# Fitting a minibinder to a YbjN domain protein

A lone tryptophan stands out on the surface of interest in our target, a YbjN domain-containing protein from Streptomycetaceae. The site is mostly helical, with a few strands alongside, and we are comparing variants of a 68-residue minibinder against it. Every structure and outcome here comes from prediction, and nothing has been measured.

Target: MTTTWLDFTSLLVKTLGPESVEVDTEKGTTMTAVFEQSLKLSDGTTKKRYQDLHFEYDGENADWIAVTSFIGPADRIDIPALLAFLGEDWKLPAVVVDEQLALRHHFGLPETDGGKGTEAVNKEVLDKAFASAVVVGSLADFLEAHIMEQDEE

Starting binder: SKARLEEEIIGGRLLIRLFIPKDVFAEVLGDPNAKSDYEIIIRQISDRIFLVTIERDGESLEITWRRI

A model of the two together, with the target as the first chain:
């Protein structure tokens, strides 16, 4: 028995606050959560940034959560060239969703019947979700920012 | 050359290194003026804090992710 999608979304709402989480009630398998970053500027000051991370549960036979962070419109990227540069060591899939290029990472939900207490299970869920969000969000954010710099020049 | 993502666990904490060769910027992102590779390092500093460092040409950008 594994942690359910409802358990996961409820935990994130509780942890991040309801204003930072939007659960899609129509599909019931997607959720958007807002994460806070602190960016250290060259002048030594810090600036807060907020990033949307998209969580998706595959449903009937999946015990995996997909985390997606968007880069930008897919028609502004040479997708075949990007795929040619991805090597065997690139373990983070690039995908196209609704005409947007994105990065996607998966993590598994922990088992609930292995003798662990609820607090330990919840910690494991948050650790996995947070680590995946940081990986996907940081890399997607880097690529998006680089594209925007070129547009200004 | 090709982009690479390397993952390690050191002392029970995650370390991820992403290497993006400058040729990616010229051929994929359309930036022919890119002069050096990018290195992106994601380091788990504690259970709740990740430090992301992006380096290029002696410049660096530092981003902290914090879990509540």

Each step alters the baseline, the best design so far.

## Step 1: F25Y/E27A

For F25Y/E27A, predicted affinity falls relative to the start. The binder's helix gains a hydroxyl and loses an acid, but neither design docks convincingly, so we have no contacts to interpret.

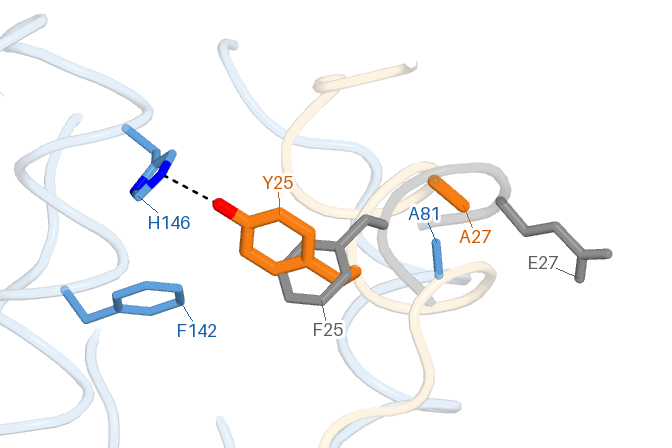
F25Y/E27A near target Ala81, Phe142 and His146, with the old binder overlaid on the new pose, old side chains gray, new ones orange and target residues blue. Throughout, dashed lines are the polar contacts of just the one model drawn; only those that persist from model to model count as bonds in the text.

## Step 2: K2I/W65V

In our computational screen, K2I/W65V is predicted to weaken binding. The binder loses a charge near its N-terminus and a large ring from its last strand. Its placement remains too uncertain to say which matters.

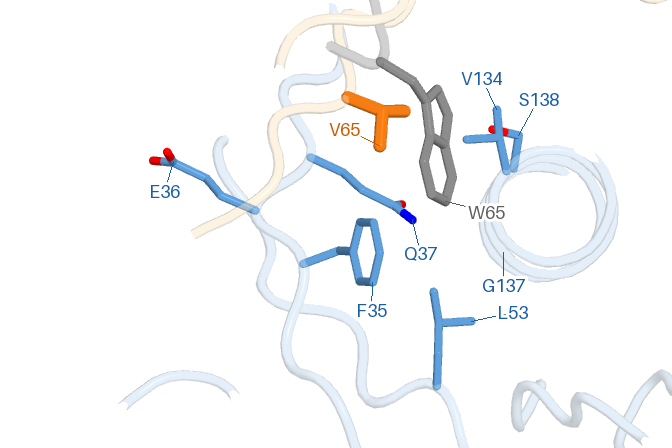
W65V with target Phe35, Gln37, Leu53 and Val134.

## Step 3: K2T/W65Y

The modelled interaction suffers with K2T/W65Y. Binder position 65 stays aromatic this time, but again there is no dependable pose to explain the result.

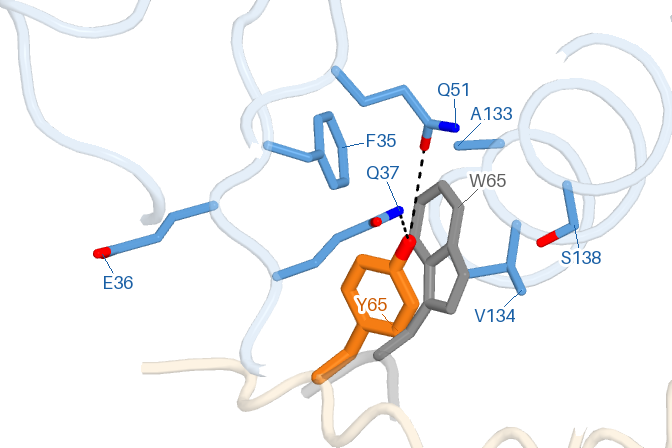
W65Y with target Phe35, Gln37 and Val134.

## Step 4: L5I/D31T/T64H

Computed affinity drops for L5I/D31T/T64H. The changes span two binder strands and a loop, and with docking still unresolved, the cause is unclear.

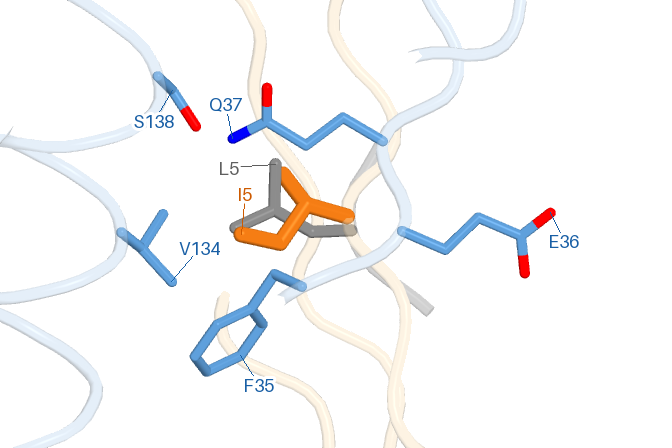
L5I near target Phe35, Gln37 and Val134, with the old binder overlaid on the new pose.

## Step 5: W65I/R67F

W65I/R67F is predicted to weaken binding. Removing one ring and adding another two residues along yields no trustworthy complex, and the start remains the baseline.

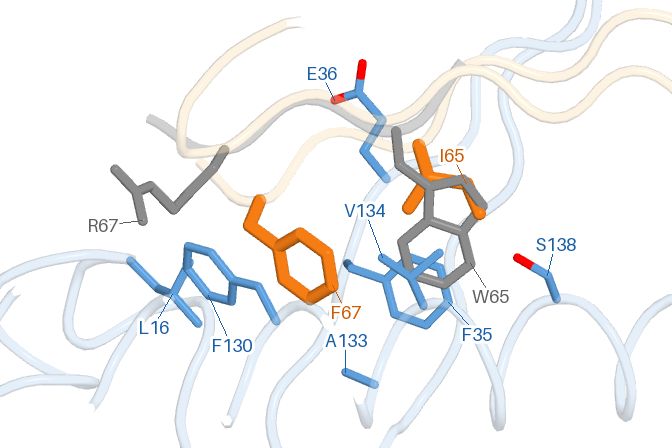
W65I/R67F with target Leu16, Phe35, Phe130 and Val134.

## Step 6: L5Y/F50W

The modelled interaction benefits greatly from L5Y/F50W, and the binder now has a well-defined pose. Its Tyr5, on the first strand, lies against target Trp90, Lys91, Leu92 and Val135. Its Trp50, on the fourth, covers target Ala131 and Val134. The larger side chains probably fill out these mostly nonpolar patches, though we cannot divide the credit. Both carry forward.

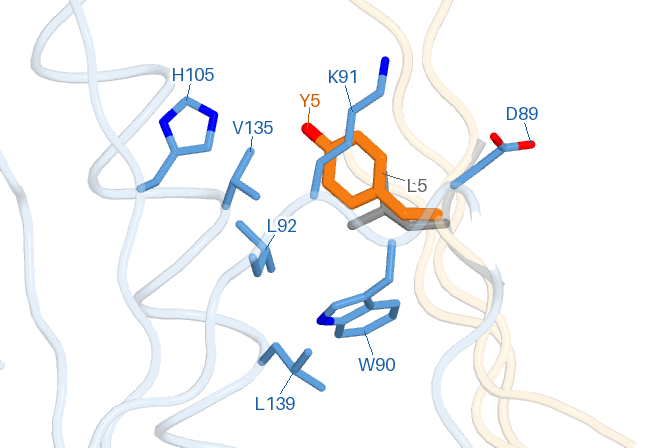
L5Y with target Trp90, Lys91, Leu92 and Val135.

## Step 7: G30V/R67L

For G30V/R67L, predicted affinity falls sharply, and the pose becomes uncertain. In the baseline's loops, the Gly30 backbone hydrogen-bonds to target Gln150, while Arg67 rests on target Leu126 and Phe130 and forms a salt bridge with Asp127. Valine may strain a turn suited to glycine, and leucine cannot pair with an acid.

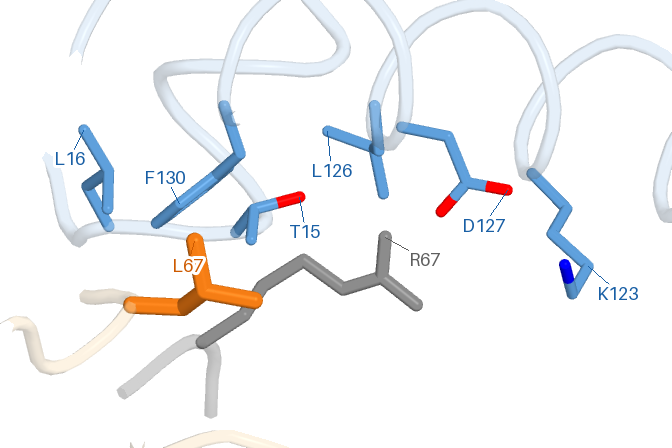
R67L overlaid on the earlier pose, near target Leu126, Asp127 and Phe130.

## Step 8: I16F/T64Q

Our screen predicts weaker binding for I16F/T64Q. On the binder's second strand, Phe16 keeps isoleucine's contact with target Val135 and adds Leu139. Binder position 64 retains its backbone hydrogen bond to target Ser38. Other contacts shift, including losses at binder Lys2, but none clearly explains the decline.

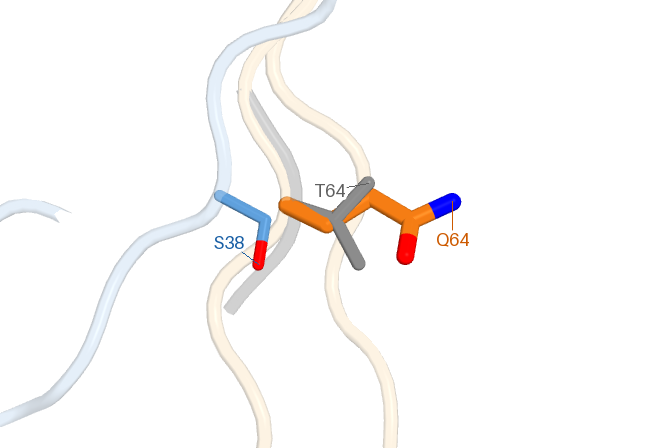
T64Q beside target Ser38.

## Step 9: L29D/R66Y

The computed interaction suffers badly with L29D/R66Y. Leu29, on the binder's helix, sits against target His146 and Ile147 and makes a backbone hydrogen bond to Gln150; aspartate only grazes Ile147. Binder Tyr66 meets target Ser38, replacing arginine's faint contacts with Glu36 and Phe130. The likelier cost is putting a charge where leucine supplies nonpolar packing.

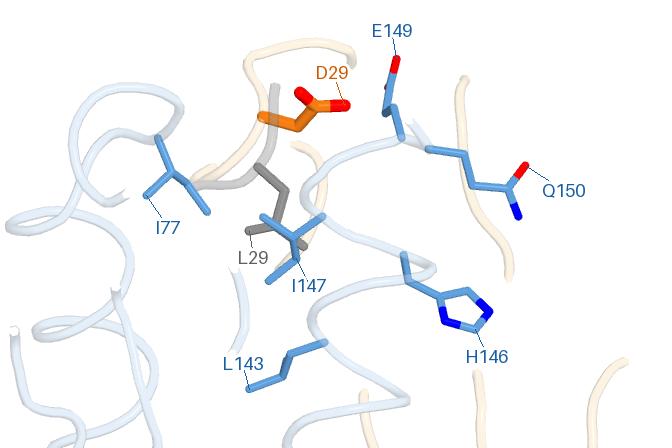
L29D with target His146, Ile147 and Gln150.

## Step 10: D23R/D31P

Expected affinity declines for D23R/D31P. Binder Asp23 leans on target Phe85, whereas arginine merely brushes Glu88. Binder Asp31 hydrogen-bonds to target His146 and touches Gln150, while proline finds no lasting partner. Either loss could contribute.

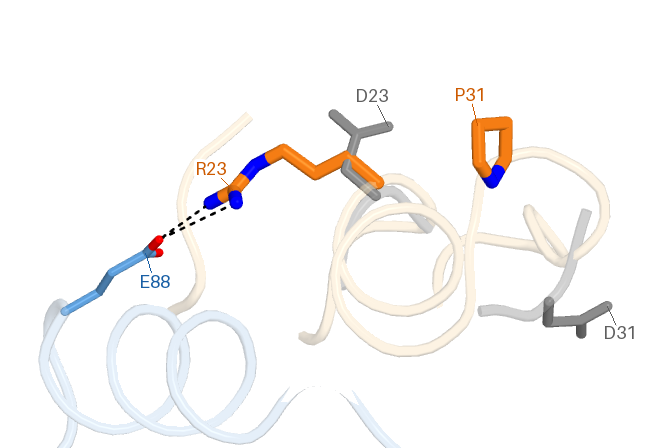
D23R/D31P with target Glu88, the old binder overlaid on the new pose.

## Step 11: Y38H/W65Y/R67F

Y38H/W65Y/R67F is predicted to weaken binding. Binder position 38 stays against target Phe142. Binder Trp65 spans target Phe35, Gln37, Leu53, Ala133, Val134 and Gly137, whereas tyrosine reaches Gln37, Val134 and Ser138, hydrogen-bonding to Gln37. Binder Phe67 gives up the salt bridge and settles against target Leu16, Phe35, Phe130 and Val134. Losing the indole's broad coverage plausibly outweighs the gains.

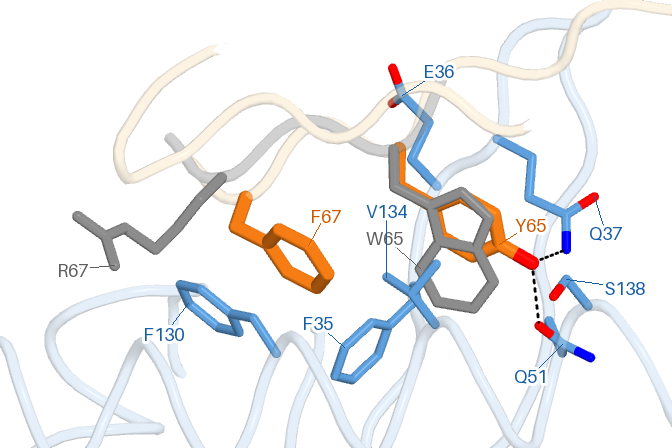
W65Y/R67F with target Phe35, Gln37, Phe130 and Val134.

## Step 12: I16E/W50Y/I63V

The modelled interaction suffers severely with I16E/W50Y/I63V, leaving no reliable pose. In the baseline, Ile16 meets target Val135, Trp50 covers Ala131 and Val134, and Ile63 meets Gln37 and Leu39. Charging one hydrophobic contact while shrinking two others probably undermines the sheet's binding face.

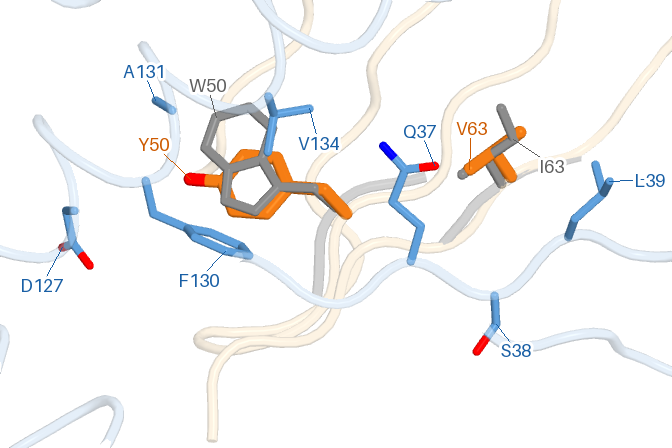
W50Y/I63V with target Gln37, Leu39, Ala131 and Val134.

## Step 13: G30K/D31N/R67Q

For G30K/D31N/R67Q, computed affinity falls. Binder Lys30 reaches target Asp78, but the loop loses its hydrogen bonds to target Gln150 and His146. Binder Gln67 keeps only target Phe130, without the salt bridge. These losses may explain the drop, despite a new hydrogen bond from binder Tyr38 to His146.

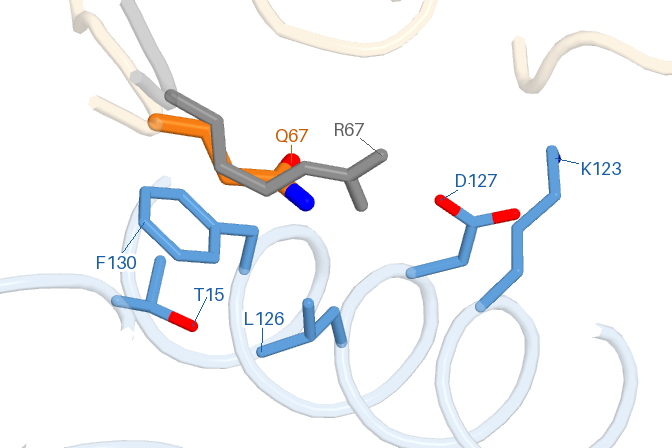
R67Q with target Leu126, Asp127 and Phe130.

## Step 14: W50R/W65V

Our screen predicts much weaker binding for W50R/W65V, and the binder can no longer be placed reliably. Both its tryptophans contact target Val134 and neighboring residues. A charged arginine and a small valine are presumably poor covers for that nonpolar surface.

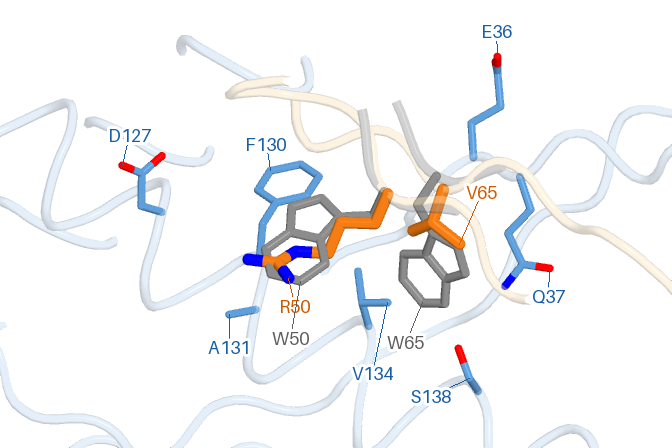
W50R/W65V overlaid on the earlier pose, near target Gln37, Ala131 and Val134.

## Step 15: L14Y/R66K

The predicted interaction benefits from L14Y/R66K. On the binder's second strand, Leu14 hardly reaches target Ala131, while tyrosine lies against both Ala131 and Asp127. Binder position 66 remains marginal, so tyrosine's reach is the likelier explanation. Elsewhere, binder Tyr5 gains a hydrogen bond to target His105, and binder Arg67 loses its salt bridge. Both changes join the baseline.

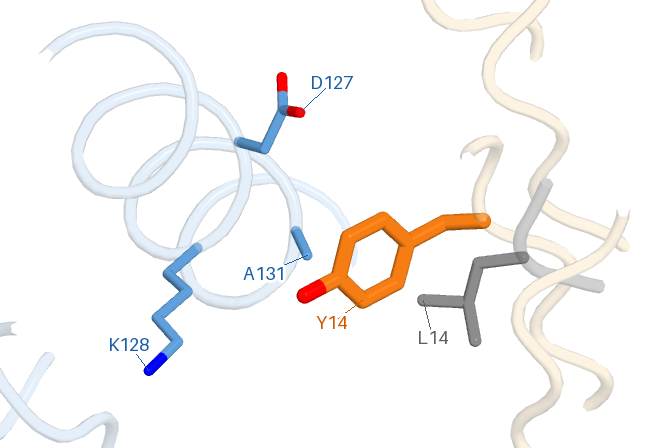
L14Y with target Asp127, Lys128 and Ala131.

## Step 16: Y5F/I68N

For Y5F/I68N, predicted affinity stays about level. Binder Phe5 preserves tyrosine's packing without the hydrogen bond to target His105, suggesting that the ring matters more than the hydroxyl. The binder's terminal residue only skims the target around Thr15 either way. Neither change is kept.

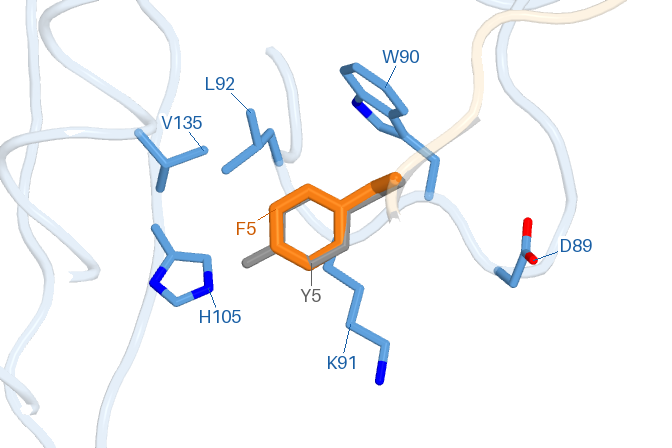
Y5F with target Trp90, Leu92, His105 and Val135.

## Step 17: Y5V/V52Q/E62W

Y5V/V52Q/E62W is predicted to weaken binding greatly. Of tyrosine's partners, binder Val5 retains only target Trp90. Binder Gln52 hydrogen-bonds to target Ser138, which valine scarcely touches, and binder position 62 keeps its backbone pairing with target Lys40. The missing ring seems the main suspect, although a polar glutamine within the interface may also be costly.

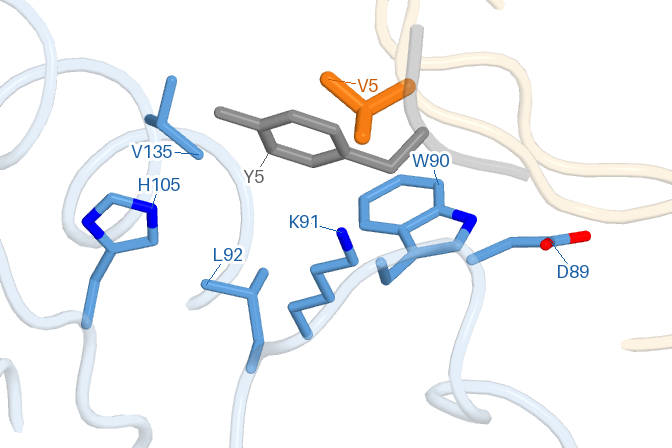
Y5V with target Trp90, Lys91, Leu92 and Val135.

## Step 18: F25L/R67F/I68N

The modelled interaction benefits from F25L/R67F/I68N, and all three are kept. Binder Leu25 holds target Phe142 but releases His146, and binder Asn68 remains peripheral. Where binder Arg67 touches target Thr15, Leu126 and Phe130, phenylalanine nestles among Leu16, Phe35, Phe130 and Val134. That hydrophobic fit may drive the gain, though it is never tested alone. R67F also appears in the losing steps 5 and 11, but both of those replace binder Trp65.

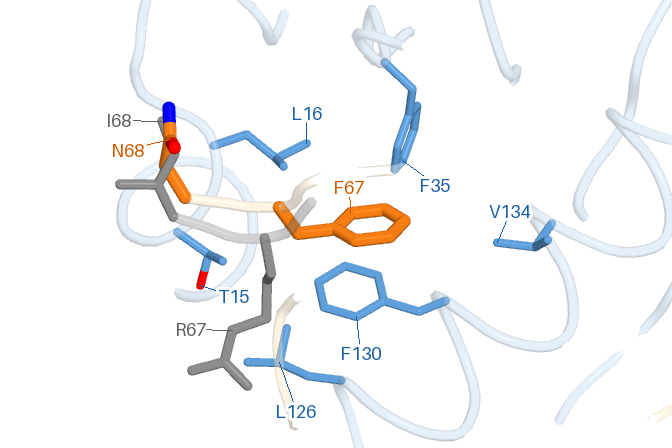
R67F/I68N with target Thr15, Leu16, Phe35, Phe130 and Val134.

## The best design and what the target wants

The top-ranked design carries L5Y/L14Y/F25L/F50W/R66K/R67F/I68N and is predicted to bind far better than the start, with a confidently modelled interface.

Final binder: SKARYEEEIIGGRYLIRLFIPKDVLAEVLGDPNAKSDYEIIIRQISDRIWLVTIERDGESLEITWKFN

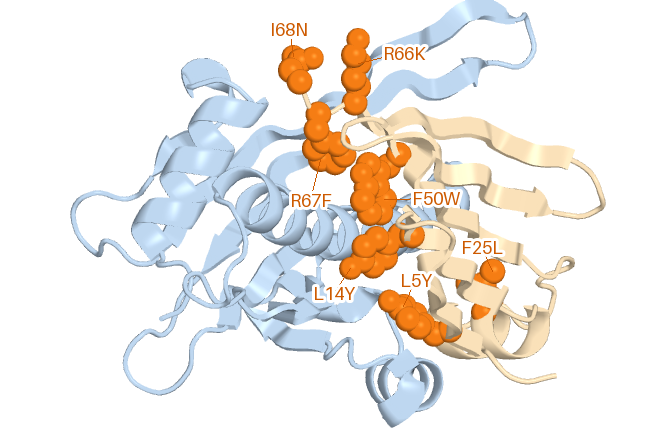
The final complex, with the target pale blue, the binder pale orange and side chains that differ from the start as orange spheres.

The predictions favor a broad aromatic face on the binder. Position 5 wants a ring, tyrosine or phenylalanine, against target Trp90 and Val135. Binder Tyr14 and Trp50 cover the target helix from Asp127 to Val134, and binder Trp65 bridges that helix and the neighboring strands. With Trp65 present, phenylalanine appears to suit position 67, beside target Phe35 and Phe130.

Around this core, the favored models keep aliphatic side chains at binder positions 16, 29 and 63, and the native Gly30 and Asp31 in the loop. Binder Val28 sits against target Ile77, Ala81, Leu82 and Phe85, while binder Leu25 and Tyr38 meet target Phe142. The backbone of binder residues 62 and 64 pairs with target Lys40 and Ser38.

The predictions argue against shrinking the aromatics at binder positions 50 and 65, removing the ring at 5, or placing charges at 16, 29 or 50. Because every variant combines changes, these preferences remain inferences, but an added hydrogen bond does not appear to make up for lost hydrophobic coverage.